Nanobody variants against the Anaerococcus protease Prp

Target, the ribosomal processing cysteine protease Prp from Anaerococcus (possibly a single domain): MINVDLLIKEGRTVGYEIRGHADFAEHGTDIVCSAVTILAYTCINTLDKYVTDVDFIDDGDILKLKTCENSKEVDVVFDYFETGIQTLLGNYSDYVKLNYKET

Starting binder, a nanobody (VHH): QLQLVESGGGLVQPGGSLRLSCAASGFILFLMYMAWVRQPHGKGLEYIATINAFGRKIWYSDSVKGRFTISRDNAKNTLYLQMNSLKPEDTAMYYCARLYIYNSEFGISYKGQGTQVTVSS

This is the structural model for those sequences.
């Protein structure tokens, strides 16, 4: 089970934390892990075009992203990421969970 | 599995040039913030250049600014360091590194085994 926590502050997404707790040895799990990873890194690399301050950690067990900057561009990029995870849930809800975490 | 393999080091005269390469392997390496760091014998690690995923944000330490150029070719999963006007104080083991960012500071999440650069007459 891959857990995707969207971090919410005052009604806006400010980041995410992603943890892999599923059995990734299965074929379907490898596909889901790759999809979540590309969505997360695309989000990071897109935000890097628009913001100067972003915290990003990938230690192999947890992937974290957070920014304190607010703009419409940031909101759209996070909306894209959330939509990507929701799209994945349509066929892989046994392997991915999306949660919202107030911060 | 992530691997970073540096090459291109060697012995060079002062004023000379070298080009270092770092061959990376792994599914998403071209999405990484990367660096060249160096360690002179008996000293700590020094960040000398950083580059973001698509090469839009580049930083150089003052010790190498104007002499060294970091670049990346994401299609080849390769990071480069062009070193010009080399000085004896550039003598060090040079490492390619994958970075993380925490509290607006870089840290190293993975580092290769390095390639030796020796600048002497």

The site centered on a target helix bearing Y41, N45 and D48 and a target strand running from D55 to D58. In the starting design, binder residues L31, M32, Y33, N52, F54 and K57 faced the helix, while binder residues Y100 to S104 lay along the strand. Numbering is sequential along each chain and follows no antibody scheme.

All structures and effects on binding described here came from computational prediction, not from laboratory measurement. Each round mutated the current lead, meaning the best design up to that point, and was judged against it.

1. N52H. Per the model, binding moved downward relative to the starting design. The binder's N52 had formed a hydrogen bond with D48 on the target helix, and with histidine there the binder could not be placed reliably. A bulkier ring may have been unable to reproduce the geometry of the small amide. The starting design remained the current lead.

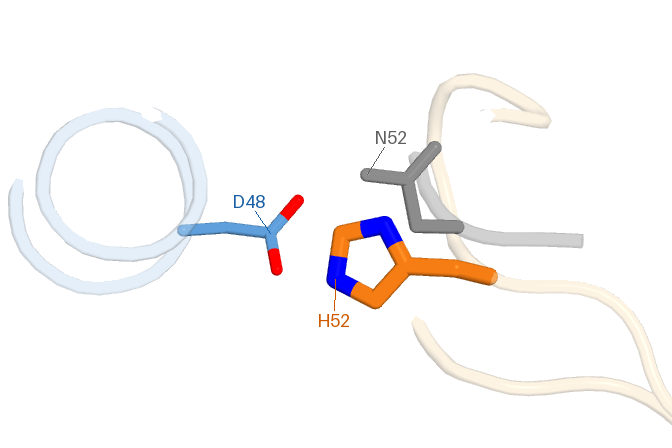
Binder mutation N52H beside target D48, with the old side chain in gray, the new one in orange and the target residue in blue. Throughout, dashed lines are the polar contacts of just the one model drawn; the description keeps to bonds found in a majority of the models.

2. M32E. According to the prediction, this made the binder worse at holding the target. The binder's M32 had rested against the ring of target Y41, and the glutamate variant gave no dependable complex. A plausible reading was that a charged group, costly to strip of water, suited this aromatic surface less than a flexible nonpolar chain did. Methionine was retained.

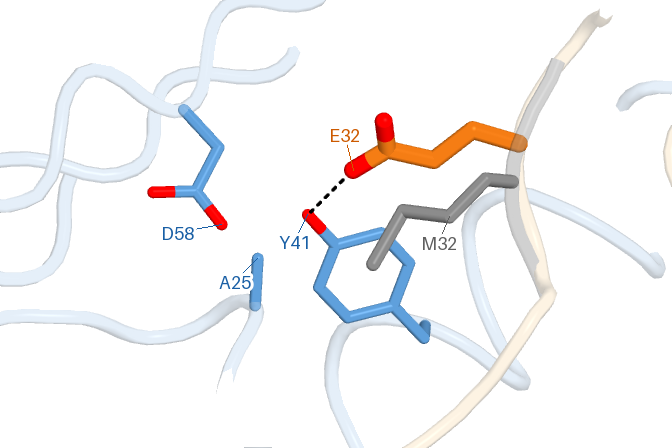
Binder mutation M32E, shown with target A25, Y41 and D58.

3. S104R. The computed ranking placed this variant about level with the current lead. The binder's S104 had made a backbone hydrogen bond to target D55, whereas arginine leaned against target D53 and formed a salt bridge with it. One polar interaction appeared to have been traded for another of similar worth, and the mutation was not carried forward.

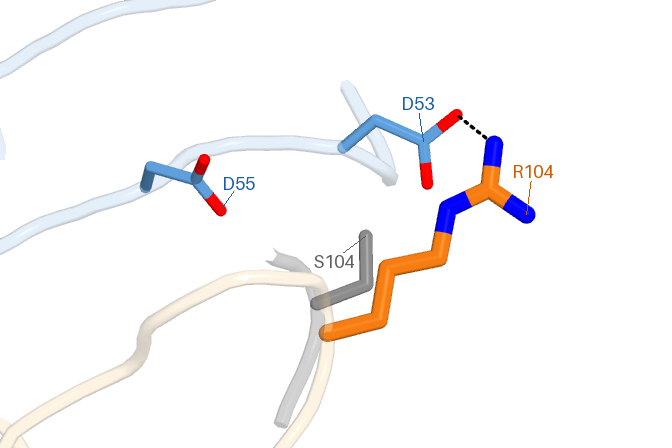
Binder mutation S104R, shown with target D53 and D55.

4. L31T. Modelled binding moved neither clearly up nor down. The binder's L31 had lain against target Y41 and made a backbone hydrogen bond to target N45, while the smaller, more polar threonine only grazed those residues. The thinner contact carried no evident cost, which suggested that this design depended little on the leucine. The current lead was unchanged.

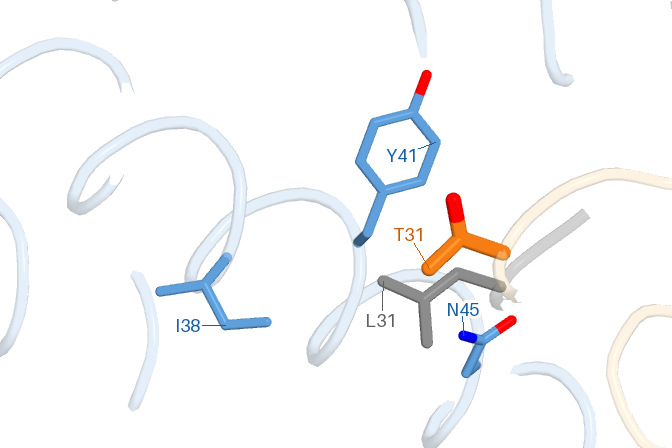
Binder mutation L31T, shown with target I38, Y41 and N45.

5. I28V with N52H. Together, these were predicted to make the binder worse at holding the target. The binder's I28 had only brushed target Y41, while its N52 had hydrogen-bonded to target D48. No trustworthy arrangement emerged for the double mutant. N52H alone had behaved similarly in round 1 and was the likelier cause, although the effect of I28V was not isolated. Neither was kept.

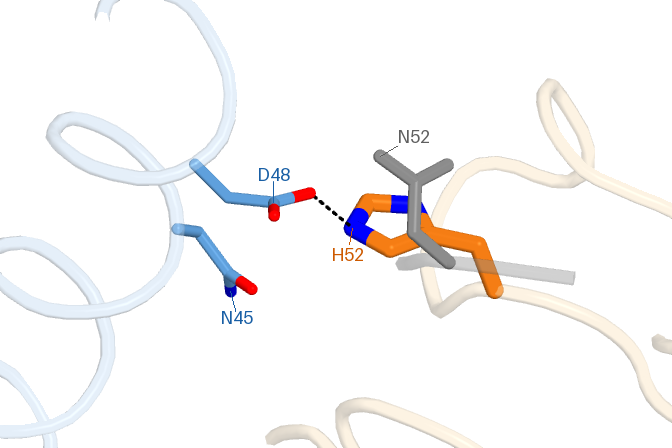
Binder mutation N52H, shown with target N45 and D48.

6. R56E. The model placed this variant above the current lead. Binder position 56 made only marginal contact with target K49, both as arginine and as glutamate, so direct contacts did not explain the gain. Charges act over a distance, however, and the reversal may have turned repulsion from the lysine into attraction. The R56E variant became the current lead.

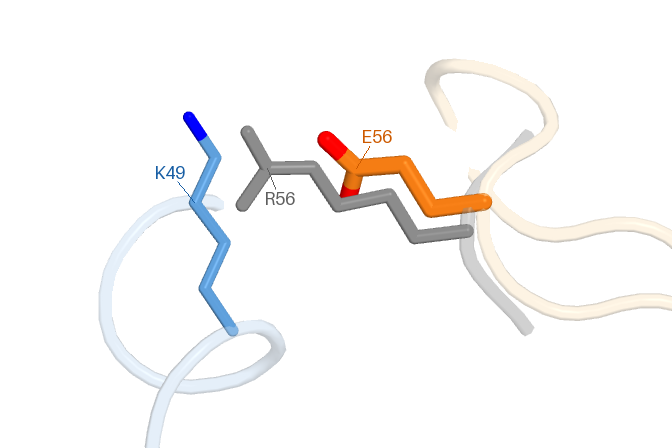
Binder mutation R56E, shown with target K49.

7. A53G. Per the model, binding stayed about where it was. The binder's A53 had sat just within reach of target N45, and glycine did the same. Removing the methyl group therefore seemed to sacrifice little useful surface, and any extra backbone freedom had no evident net effect. The current lead kept its alanine.

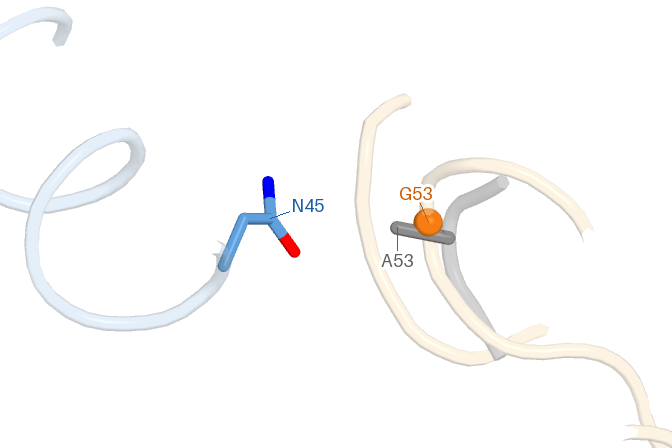
Binder mutation A53G, shown with target N45.

8. N52R. According to the prediction, the binder became far worse at holding the target. Where the binder's N52 had hydrogen-bonded to target D48, the arginine variant could not be positioned with confidence. A positive charge near an aspartate might have looked attractive, but both larger replacements, histidine and arginine, had now lost ground. Size and geometry probably mattered more here than charge, and N52 stayed.

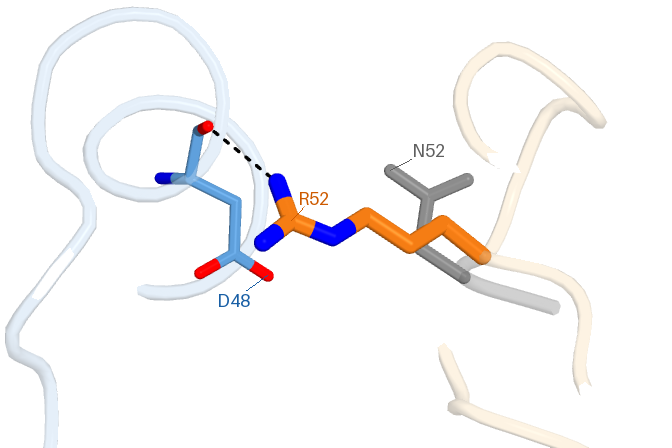
Binder mutation N52R, shown with target D48.

9. Y33W. The computed ranking put this variant above the current lead. The binder's Y33 had touched target D48 and hydrogen-bonded to it. Tryptophan spread across target I44, D48 and F56 and hydrogen-bonded to target N45 instead, so its larger ring reached both helix and strand while still offering a polar group. The binder also shifted on the target. Its L31 gained contact with target I38 and Y41, and its Y100 with target F56. In exchange, binder M32 left target F56, binder R98 no longer lay against target D58, and binder S104 lost a hydrogen bond to target D53. The gain may have reflected both the broader ring and this resettling. W33 joined E56 in the current lead.

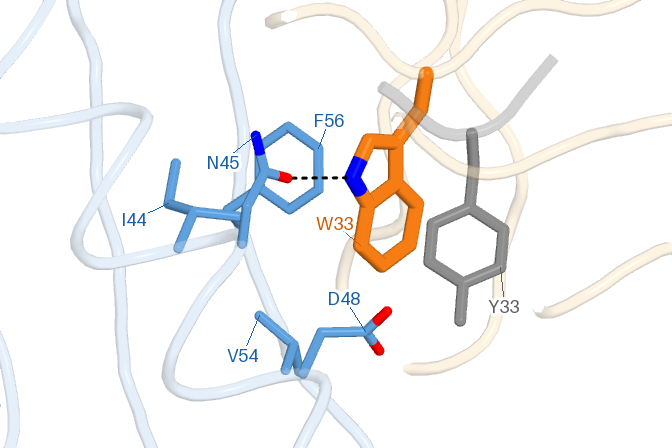
Binder mutation Y33W, shown with target I44, N45, D48, V54 and F56.

10. Y102Q. Predicted binding moved downward. In the current lead, the binder's Y102 had covered target D55, F56, I57 and K64 and hydrogen-bonded to that lysine, but glutamine reached only I57. Binder Y100 also lost contact with target F56 and D58, although binder I101 settled against F56. A slim amide apparently could not replace a broad ring lying across the strands, and the mutation was dropped.

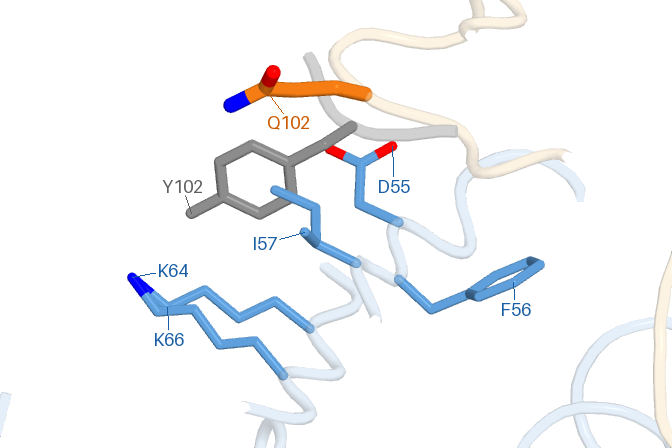
Binder mutation Y102Q, shown with target D55, F56, I57, K64 and K66.

11. S109K. The prediction had this binder holding the target less well. The binder's S109 had hydrogen-bonded to the backbone of target D58. Lysine lay against target D58 and D59 without forming a salt bridge to either. Binder Y100 lost contact with target D58 and binder Y102 with target D55, while binder S104 gained a backbone hydrogen bond to D55. The long side chain may have unsettled the tyrosines along the strand. Serine was retained.

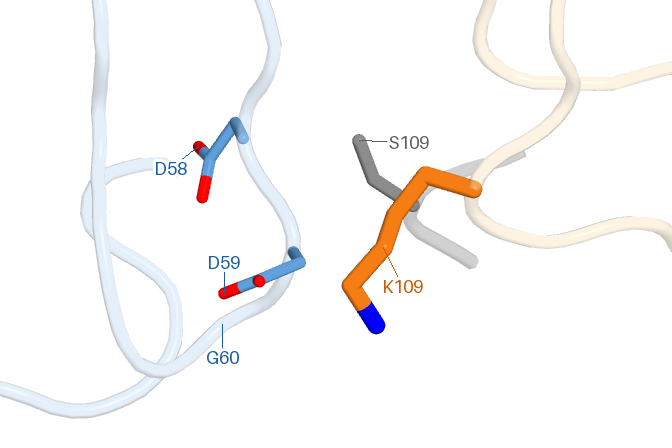
Binder mutation S109K, shown with target D58, D59 and G60.

12. L29F with I101K. The model placed this pair far above the current lead. Binder position 29 had no consistent contact with the target before or after. At binder position 101, lysine preserved the main-chain hydrogen bond with target F56 and added a salt bridge to target D53. Elsewhere, binder L2 came to rest against target A25. The new charge pair was the most visible explanation, but neither mutation was tried alone, and F29 could have helped indirectly by shaping its loop. Both were carried forward.

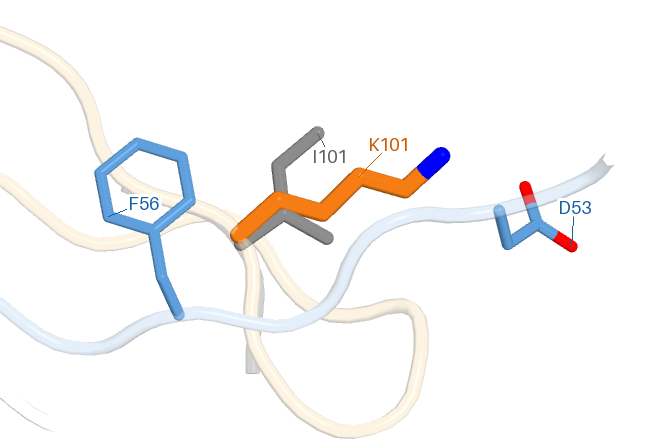
Binder mutation I101K, shown with target D53 and F56.

13. S109G. Per the model, binding moved neither appreciably up nor down. Glycine gave up the hydrogen bond from the binder's S109 to the backbone of target D58, and only skimmed target D58 and D59. Binder I28 picked up target S34, while binder L2 left target A25. The serine's bond thus seemed dispensable, suggesting that the loss in round 11 owed more to the presence of lysine than to the missing hydroxyl. The current lead stood.

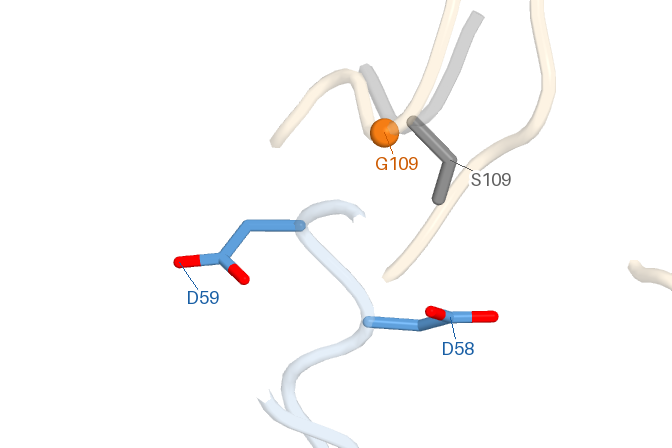
Binder mutation S109G, shown with target D58 and D59.

14. Y102R. According to the prediction, this weakened the binder's hold on the target. The binder's Y102 had spanned target D55, F56, I57, K64 and K66, with a hydrogen bond to K64, and arginine retained only I57. Binder Y100 also lost target D58. New contact between binder K101 and target F56, and hydrogen bonding between binder S104 and target D53, did not compensate. As with glutamine, loss of the ring was the likely cause, and the mutation was set aside.

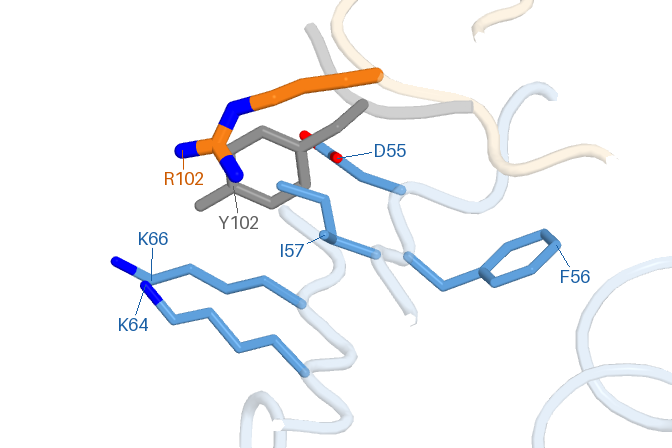
Binder mutation Y102R, shown with target D55, F56, I57, K64 and K66.

15. K57E. The computed ranking placed this variant below the current lead. The binder's K57 had lain along target D48, forming a salt bridge with its side chain and a hydrogen bond with its backbone. Glutamate replaced these with a negative charge close to the aspartate, and binder L2 lost target A25. Introducing an acid had helped at neighboring position 56, near a target lysine, but here it probably caused repulsion. K57 was kept.

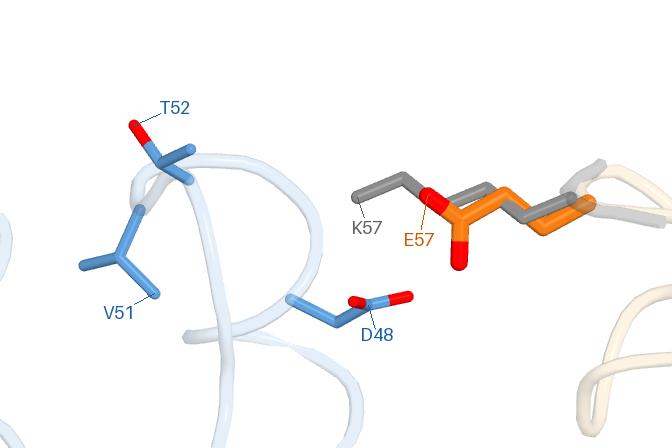
Binder mutation K57E, shown with target D48, V51 and T52.

16. Y102K. Modelled binding fell relative to the current lead. Lysine touched only target I57, giving up the tyrosine's wider coverage and its hydrogen bond to target K64. Binder L2, K57 and Y100 lost close contact with target A25, D48 and D58, respectively. Binder I28 and K101 gained contact with target T37 and F56, respectively, and binder S104 hydrogen-bonded to target D53. Repulsion from the target's lysines may have contributed, but neutral glutamine had also lost ground, so the missing ring best fitted all three replacements. Tyrosine stayed.

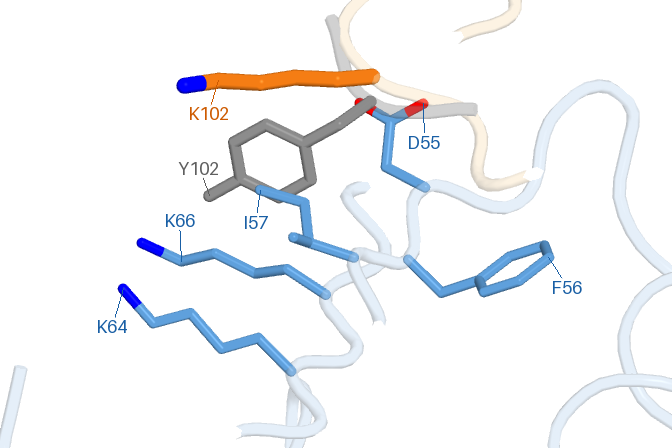
Binder mutation Y102K, shown with target D55, F56, I57, K64 and K66.

The best design overall was the lead from round 12, carrying L29F, Y33W, R56E and I101K. Its predicted binding ranked far above that of the start, and its interface was modelled with confidence.

Final sequence: QLQLVESGGGLVQPGGSLRLSCAASGFIFFLMWMAWVRQPHGKGLEYIATINAFGEKIWYSDSVKGRFTISRDNAKNTLYLQMNSLKPEDTAMYYCARLYKYNSEFGISYKGQGTQVTVSS

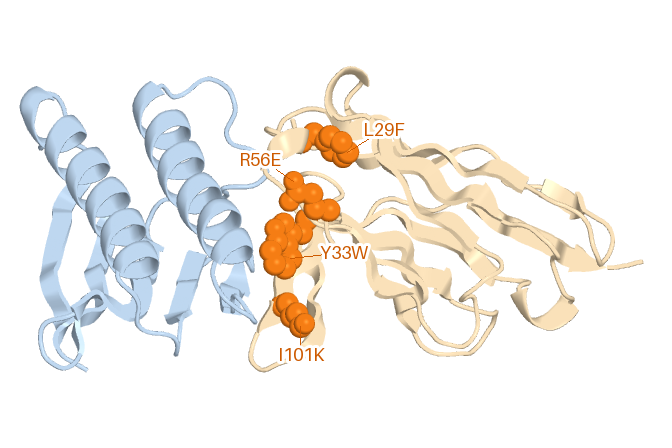
The whole final complex, with the target in pale blue, the binder in pale orange and the side chains that differ from the start as orange spheres.

On the target helix, the predictions favored a large aromatic residue at binder position 33, where tryptophan reached from target I44, N45 and D48 across to F56 on the strand. Target D48 was best served by a compact asparagine at binder position 52 and a positive lysine at 57. Target Y41 suited the nonpolar methionine at binder position 32, and glutamate was preferred to arginine at binder position 56, near target K49.

Along the target strand, the favored design made backbone hydrogen bonds through binder K101 and N103 and laid the rings of binder Y100 and Y102 over the surface around target F56 and I57. Binder R98 and K101 paired with target D58 and D53, respectively, although the predicted benefit of K101 was seen only together with F29. Binder positions 31, 53, 104 and 109 each tolerated a substitution without clear gain. The predictions argued against larger residues at binder position 52, negative charge at 32 or 57, lysine at 109, and exchanging the tyrosine at 102 for a flexible polar or positively charged side chain.